Target, a bacterial PepSY domain-containing protein: MKHLLLIGALLLSFSSFAGPGGGHSHGHGHSHSKKSISKEKTSEIGRYHVERLIKAGKIDASWKSSTLDKSEKKKFGKKTEWVVTFDNEKGVKGKKLYIFLKLSGEFVAANFTGK

Starting nanobody binder (numbered sequentially): QVQLVESGGGSVQAGGSLRLSCAASGNTGDLYQMGWFRQAPGKEREGVAALTLFTGKTYYADSVKGRFTVSLDNAKNTVYLQMNSLKPEDTALYYCAAAEDIADDPANGKSKYGYWGQGTQVTVSA

Predicted starting complex, target first:
């Protein structure tokens, strides 16, 4: 039985605090903190997982040229997750790939349906 | 929606073999992986074996490696579990499950399996 998908209206009160002088991303935001990572960080993590899934042979290589569509928080029952969406006009299983992350950034799953 | 129907369960002596089948029907085009799970009375459901429909890659729980083999017949939309060298501790209700999700370890219960069969009983006597 699939969980009821609830779209949270929590638009980011994102603090884009990209450090002004940071020519490098030392503060990775990959800590195991229970705090939600920034929307901007989800894009980086999502891209990492797209490339990881290609290398693992789990999605086809055409996804390397995919582009970010959006990142948004969604509720799945009592849990809230980040859903990072990528577009790929060459996608065999579908034109969109959805990467699900815990609020911490930990990978949960990916699929081609968003559900 | 997808329907899964298991068959092939039964009673067998330790050391014997059984072959389970899971026929998938309905809108199966979005499925990414299928797996076998089992649950003994009073225990939590645990993953047994899985395969990725897209690539054919297989995954096994440590307790069944070398004894169980999962395979796919694409023409029949059917996944099999060949169980050899059965032990009394393999006694359980065996479930077929299917997912649209891509997971890192589909045989160990970390995947979200959205479709489940009703189960088929396997009983292994000493």
């Amino acid at each position: 039985m699939k969980h009821l998908l609830l779209i949270g209206a929590l638009l980011l009160s994102f603090s884009s605090f990209a450090g002004p002088g940071g020519g490098h991303s030392h503060g990775h935001g990959h800590s195991h903190s229970k705090k939600s990572i920034s929307k901007e960080k989800t894009s980086e993590i999502g891209r990492y997982h797209v490339e990881r899934l290609i290398k693992a042979g789990k999605i086809d290589a055409s996804w390397k040229s995919s582009t970010l569509d959006k990142s948004e928080k969604k509720k799945f029952g009592k849990k809230t997750e980040w859903v990072v969406t990528f577009d790929n006009e060459k996608g065999v299983k579908g034109k969109k790939l959805y990467i699900f992350l815990k609020l911490s950034g930990e990978f949960v799953a990916a699929n081609f349906t968003g559900k | 929606q997808v329907q899964l129907v298991e068959s092939g369960g039964g009673s067998v002596q330790a050391g014997g073999s059984l072959r389970l089948s899971c026929a998938a029907s309905g809108n199966t085009g979005d499925l990414y992986q299928m797996g076998w799970f089992r649950q003994a009375p009073g225990k939590e459901r645990e993953g047994v074996a899985a395969l990725t429909l897209f690539t054919g890659k297989t995954y096994y729980a440590d307790s069944v490696k070398g004894r169980f083999t999962v395979s796919l017949d694409n023409a029949k939309n059917t996944v099999y579990l060949q169980m050899n060298s059965l032990k009394p501790e393999d006694t359980a209700l065996y479930y077929c499950a299917a997912a649209e999700d891509i997971a890192d370890d589909p045989a160990n219960g970390k995947s979200k399996y959205g479709y489940w069969g009703q189960g088929t009983q396997v009983t292994v006597s000493a």

All structures and effects on binding are computed predictions, not measurements.

## Step 1: Y32F+F54Q

The predicted effect of Y32F+F54Q is negligible, and the starting design stays. In CDR1, F32 still packs against target K58 but lacks the hydroxyl to hydrogen-bond its backbone. Q54 in CDR2 keeps the contact with target K93, and both new residues reach target F112, perhaps offsetting the lost bond.

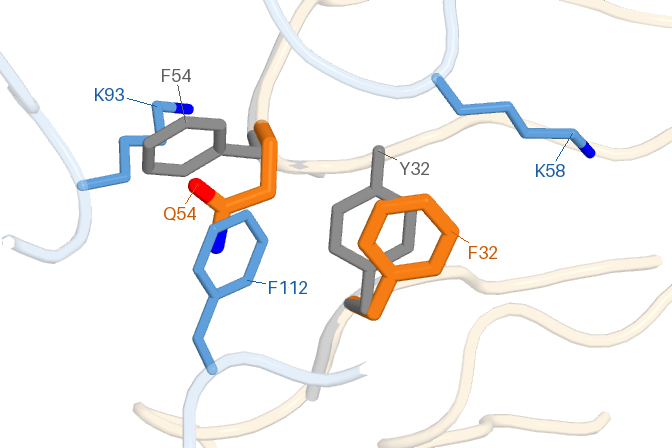
Y32F+F54Q near target K58, K93 and F112, with the old binder overlaid on the new pose (old side chains gray, new orange, target blue). Dashes in these pictures mark polar contacts in a single prediction; the text follows the consensus of the predictions, so the two can differ.

## Step 2: Y32F+F54Q+K57V

When Y32F+F54Q+K57V is introduced, predicted binding declines, and the binder cannot be placed reliably. Only K57V in CDR2 distinguishes this variant from step 1, implicating the lysine, although it had no stable target contact to explain the loss.

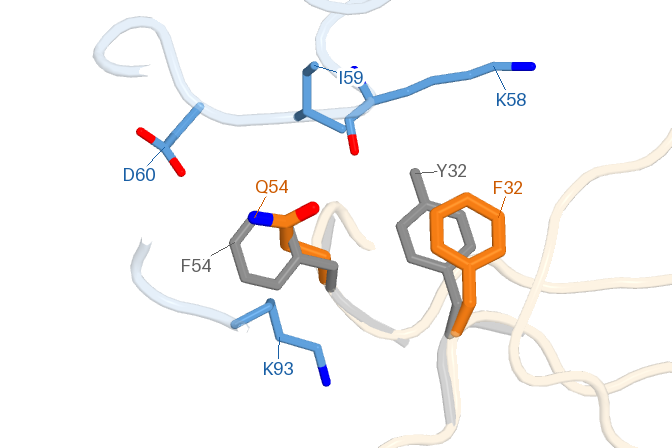
Y32F+F54Q overlaid on the earlier pose, near target K58, I59 and K93.

## Step 3: D101N+A103Y+D105S

D101N+A103Y+D105S shifts predicted binding unfavorably. These CDR3 mutations remove two negative charges and add a ring. D101 had hydrogen-bonded target N111, and the A103 backbone target K58, but without a dependable new pose the cause is unclear.

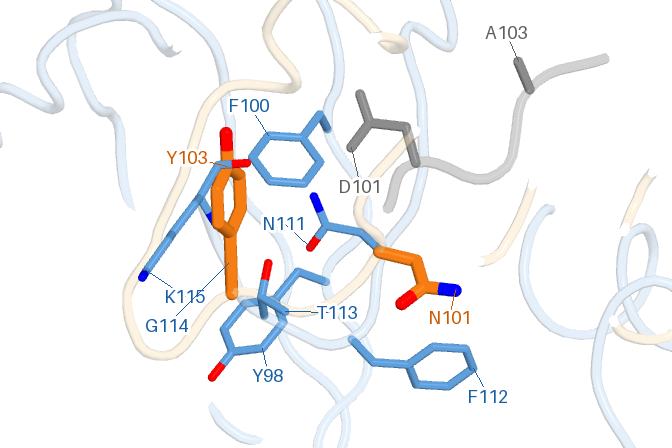
D101N+A103Y overlaid on the earlier pose, near target N111, F112 and T113.

## Step 4: Y32R+I102Q

Y32R+I102Q is computed to be detrimental, leaving the pose uncertain. Arginine may be repelled by target K58, while polar glutamine may suit the surface around target A110 and F112 less well than isoleucine.

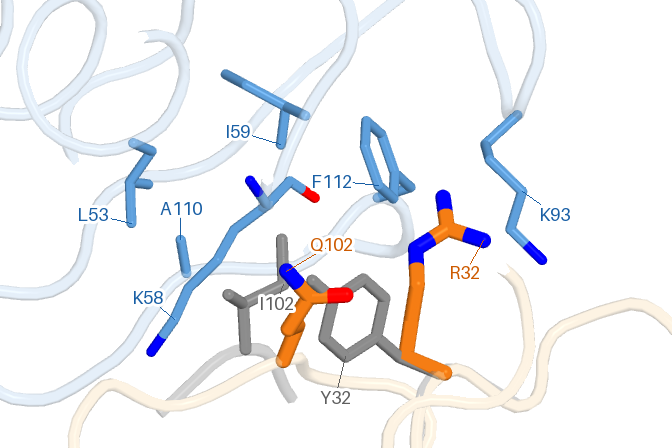
Y32R+I102Q overlaid on the earlier pose, near target K58, A110 and F112.

## Step 5: D101W+I102W

With D101W+I102W, modelled binding declines and no convincing complex emerges. The original pair lay along the target strand, hydrogen-bonding N111 and the A110 backbone. Two adjacent indoles may crowd that pairing.

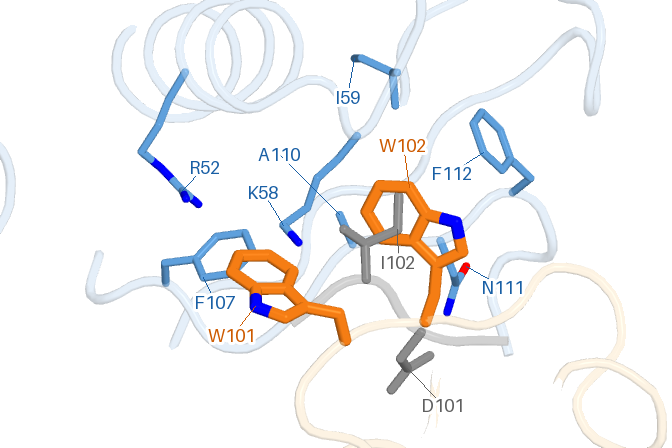
D101W+I102W near target A110, N111 and F112.

## Step 6: D30G+F54Q+A103Y

D30G+F54Q+A103Y greatly strengthens predicted binding and becomes the best design so far. The pose shifts, and position 54 leaves target K93: its new amide hydrogen-bonds target W63 and the D60 backbone, which a phenyl ring cannot do. Y103 keeps its backbone bond to target K58 and adds packing against target A109, while G30 in CDR1 largely releases target T113. F54Q made neither hydrogen bond in step 1, so the gain may depend on the combination.

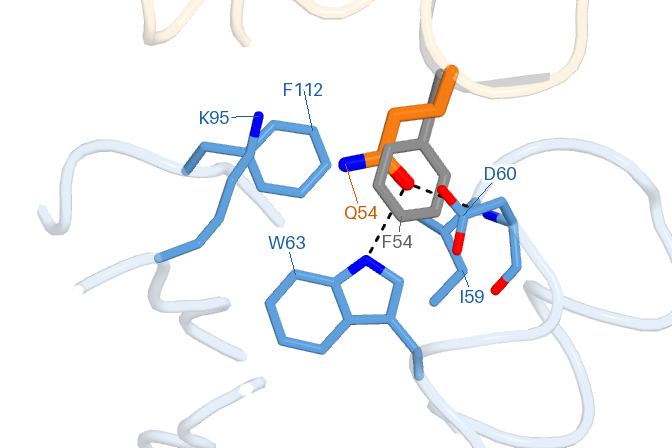
F54Q near target D60, W63 and F112, with the old binder overlaid on the new pose.

## Step 7: L31I+D105S+K112R

The predicted effect of L31I+D105S+K112R is strongly detrimental. Position 31 in CDR1 and positions 105 and 112 in CDR3 at most graze the target, before or after. The pose moves, but the contacts do not explain the loss.

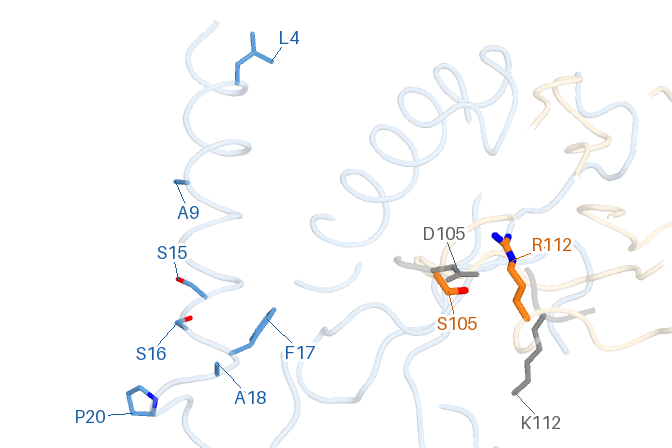
D105S+K112R near target S15, F17 and P20.

## Step 8: T55Q+D104V+K112I

When T55Q+D104V+K112I is introduced, expected binding falls sharply and the pose becomes unreliable. T55 in CDR2 had hydrogen-bonded the target G57 backbone, a fit that may need a short side chain. Valine also cannot preserve the salt bridge from D104 in CDR3 to target R52.

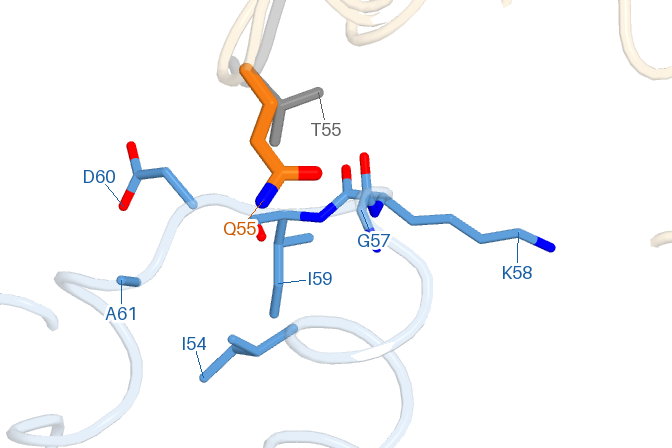
T55Q overlaid on the earlier pose, near target G57, I59 and D60.

## Step 9: T55N+E100I

T55N+E100I greatly weakens predicted binding, with no well-defined complex. Asparagine is polar but lacks threonine's methyl group, which may aid packing near target G57 and I59. E100 in CDR3 only brushed the target, though losing its charge could also matter.

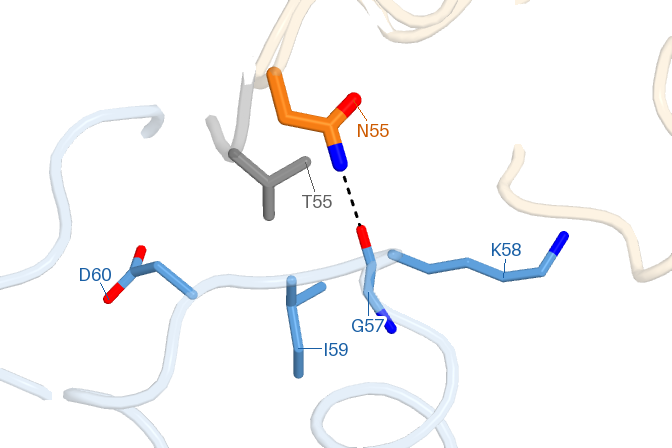
T55N near target G57, I59 and D60.

## Step 10: G29S+K57V

G29S+K57V is computed to be very harmful. S29 in CDR1 gains a backbone hydrogen bond to target K93, but V57 loses lysine's bond to the target A56 backbone. Q54 also releases target D60, suggesting a wider disturbance of CDR2.

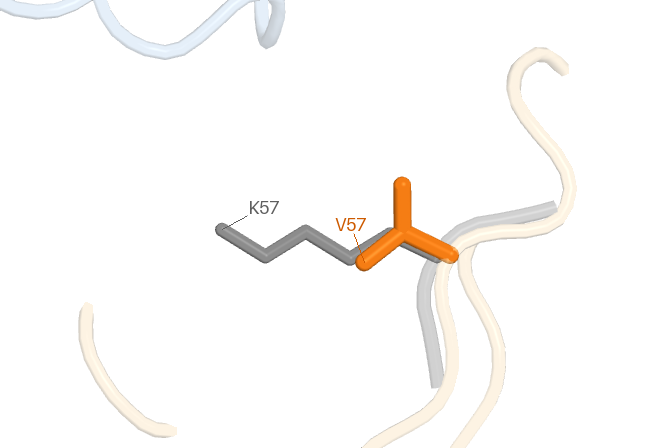
K57V, with the old binder overlaid on the new pose and no target residue close enough to draw.

## Step 11: I102P+D105L+K110R

With I102P+D105L+K110R, modelled binding drops steeply and the binder's placement is uncertain. Of these CDR3 residues, only I102 had steady target contacts. Proline lacks a backbone NH and restricts the loop, so it plausibly disrupts pairing with target A110.

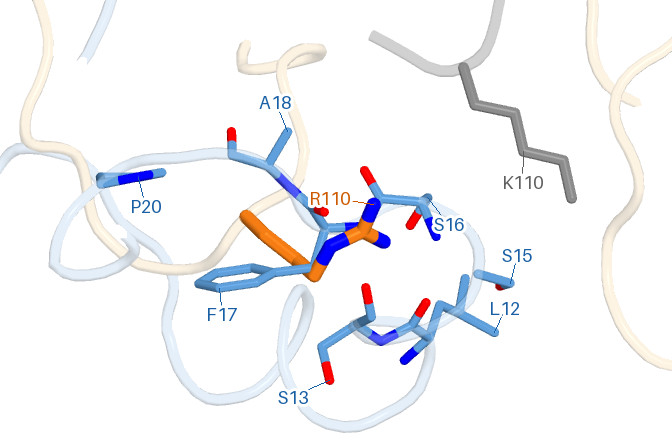
K110R overlaid on the earlier pose, near target S15, F17 and P20.

## Step 12: Y32F+L53V

Y32F+L53V shifts predicted binding favorably and is carried forward. Y32 had already lost its hydrogen bond in step 6, so the ring alone appears sufficient against target K58. Position 53 in CDR2 has no stable target contact either way, but may influence the loop, where Q54 gains target I59 and T55 leaves target D60. Neither mutation can be credited alone.

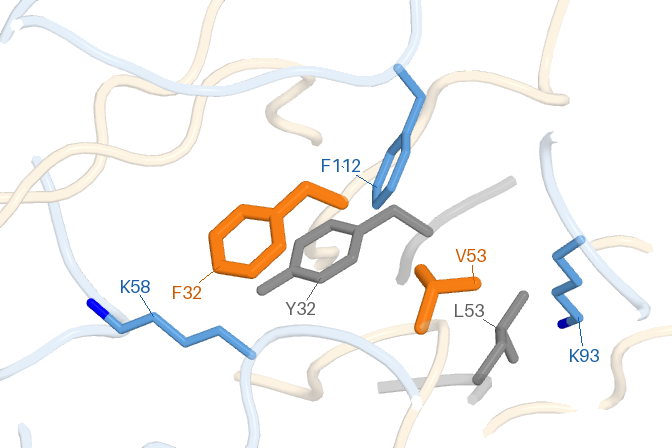
Y32F+L53V near target K58, K93 and F112.

## Step 13: K57I+D104E+G114H

The predicted effect of K57I+D104E+G114H is strongly adverse. E104 retains the salt bridge to target R52. However, I57 loses the hydrogen bond to target A56, and H114 in CDR3 loses glycine's backbone bond to target G21. Their new packing, against target G57 and G22 respectively, may be a poor substitute.

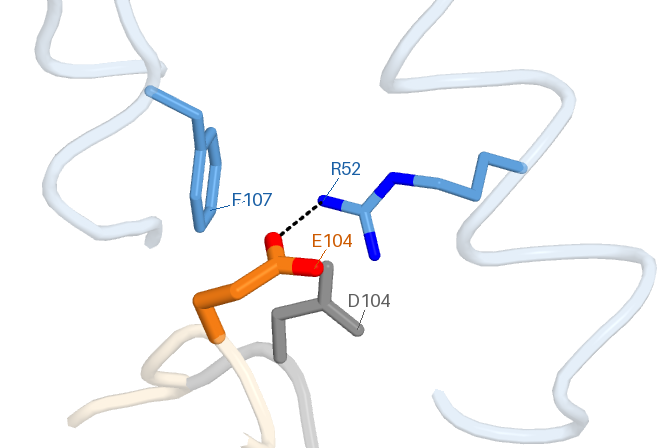
D104E near target R52 and F107.

## Step 14: Q33A+T52I

When Q33A+T52I enters the best design so far, predicted binding declines sharply. Position 33 in CDR1 still lacks steady target contact, and position 52 in CDR2 still rests against target K58. The pose shifts, but the contacts offer no explanation.

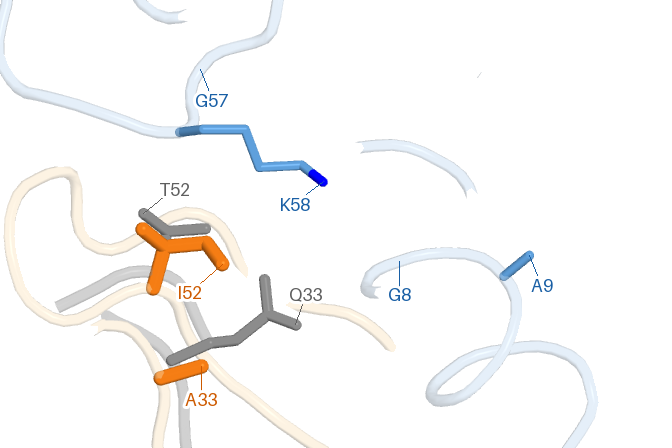
Q33A+T52I near target G57 and K58.

## Step 15: L31I+D101N+D105S

L31I+D101N+D105S improves modelled binding and is kept. Neutral N101 preserves the hydrogen bond to target N111, while its backbone partner switches from target H24 to G23. I102 gains packing against target L53, whereas I31 and S105 make little or no contact. All three mutations appeared in losing variants (steps 3 and 7), so the accompanying residues appear to matter.

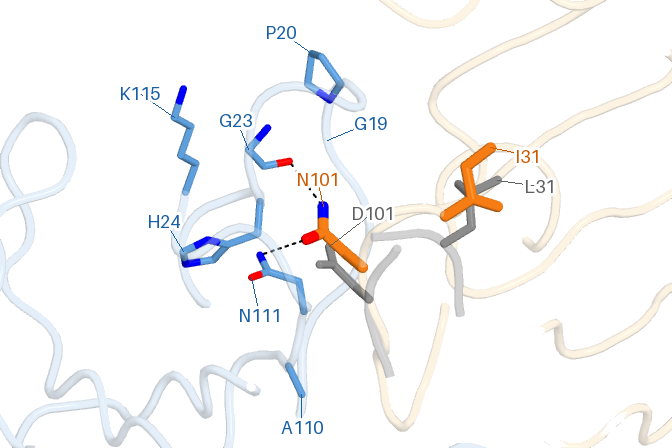
L31I+D101N near target G23, H24 and N111.

## Step 16: K57M+E100L+I102W

K57M+E100L+I102W is predicted to be strongly detrimental. W102 keeps the backbone pairing with target A110 and reaches target K58 and F107, while L100 remains peripheral. M57 loses the hydrogen bond to target A56, and N101 and Y115 lose packing against target H24 and G21. The added bulk apparently does not compensate.

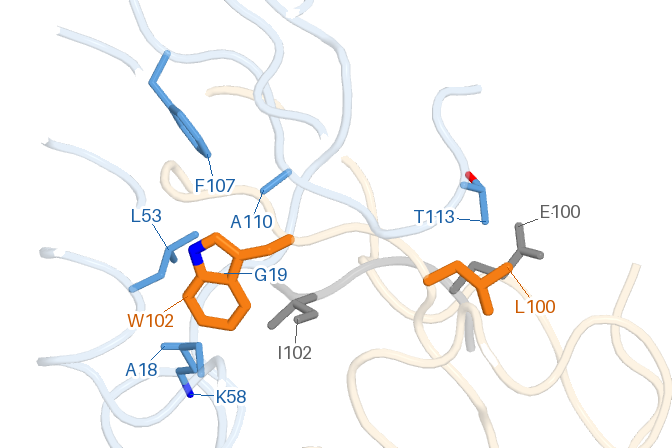
E100L+I102W near target L53, K58, F107 and A110.

## Step 17: T52S+D104H

With T52S+D104H, expected binding falls greatly. H104 stays against target F107 but loses the salt bridge to target R52. The smaller S52 only skims target K58, and Q54 loses its bond to the target D60 backbone. Either mutation could be responsible.

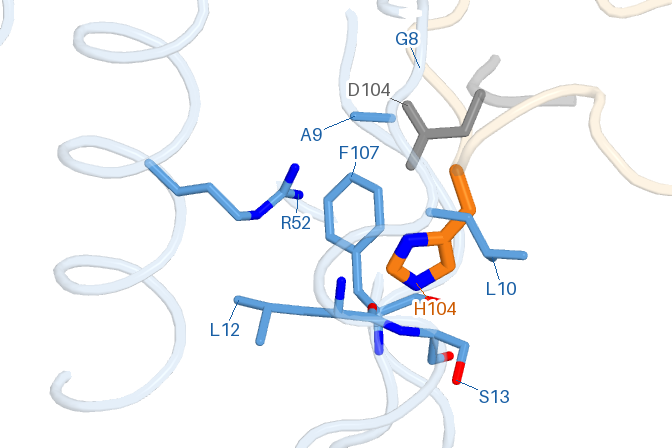
D104H near target R52 and F107.

## Final design

The overall best design comes from step 15 and carries D30G+L31I+Y32F+L53V+F54Q+D101N+A103Y+D105S. It is predicted to bind far better than the start, through a confidently modelled interface.

Final sequence: QVQLVESGGGSVQAGGSLRLSCAASGNTGGIFQMGWFRQAPGKEREGVAALTVQTGKTYYADSVKGRFTVSLDNAKNTVYLQMNSLKPEDTALYYCAAAENIYDSPANGKSKYGYWGQGTQVTVSA

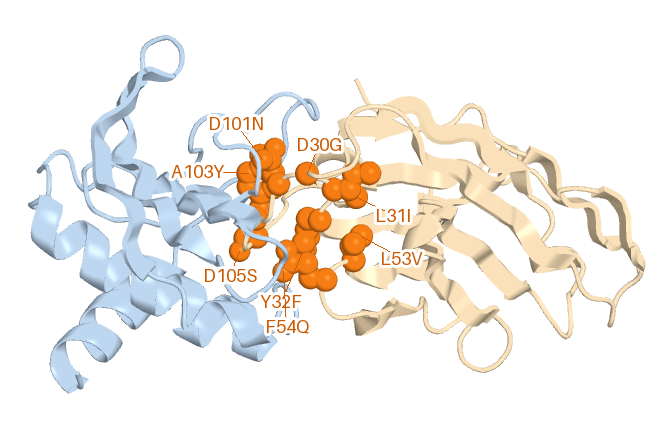
The final complex, with the target pale blue, the binder pale orange and mutated side chains as orange spheres.

## What the predictions favor

In CDR2, the predictions favor polar side chains that hydrogen-bond the target backbone: Q54 to target D60, T55 to target G57 and K57 to target A56. Q54 also bonds target W63, while the F32 ring and compact T52 rest against target K58.

In CDR3, they favor a small hydrogen-bonding residue at 101 for target N111, a medium-sized hydrophobe at 102 against target L53 and A110, tyrosine at 103 against target F17 and A109, and aspartate at 104 opposite target R52. Y115 adds hydrogen bonds to the backbone of target G21 and G22.

Every variant replacing binder T52, T55, K57, E100, I102 or D104 is predicted to bind worse, although each carries other mutations too. The predictions particularly discourage a hydrophobe at 57, loss of the negative charge at 104, and tryptophan, glutamine or proline at 102.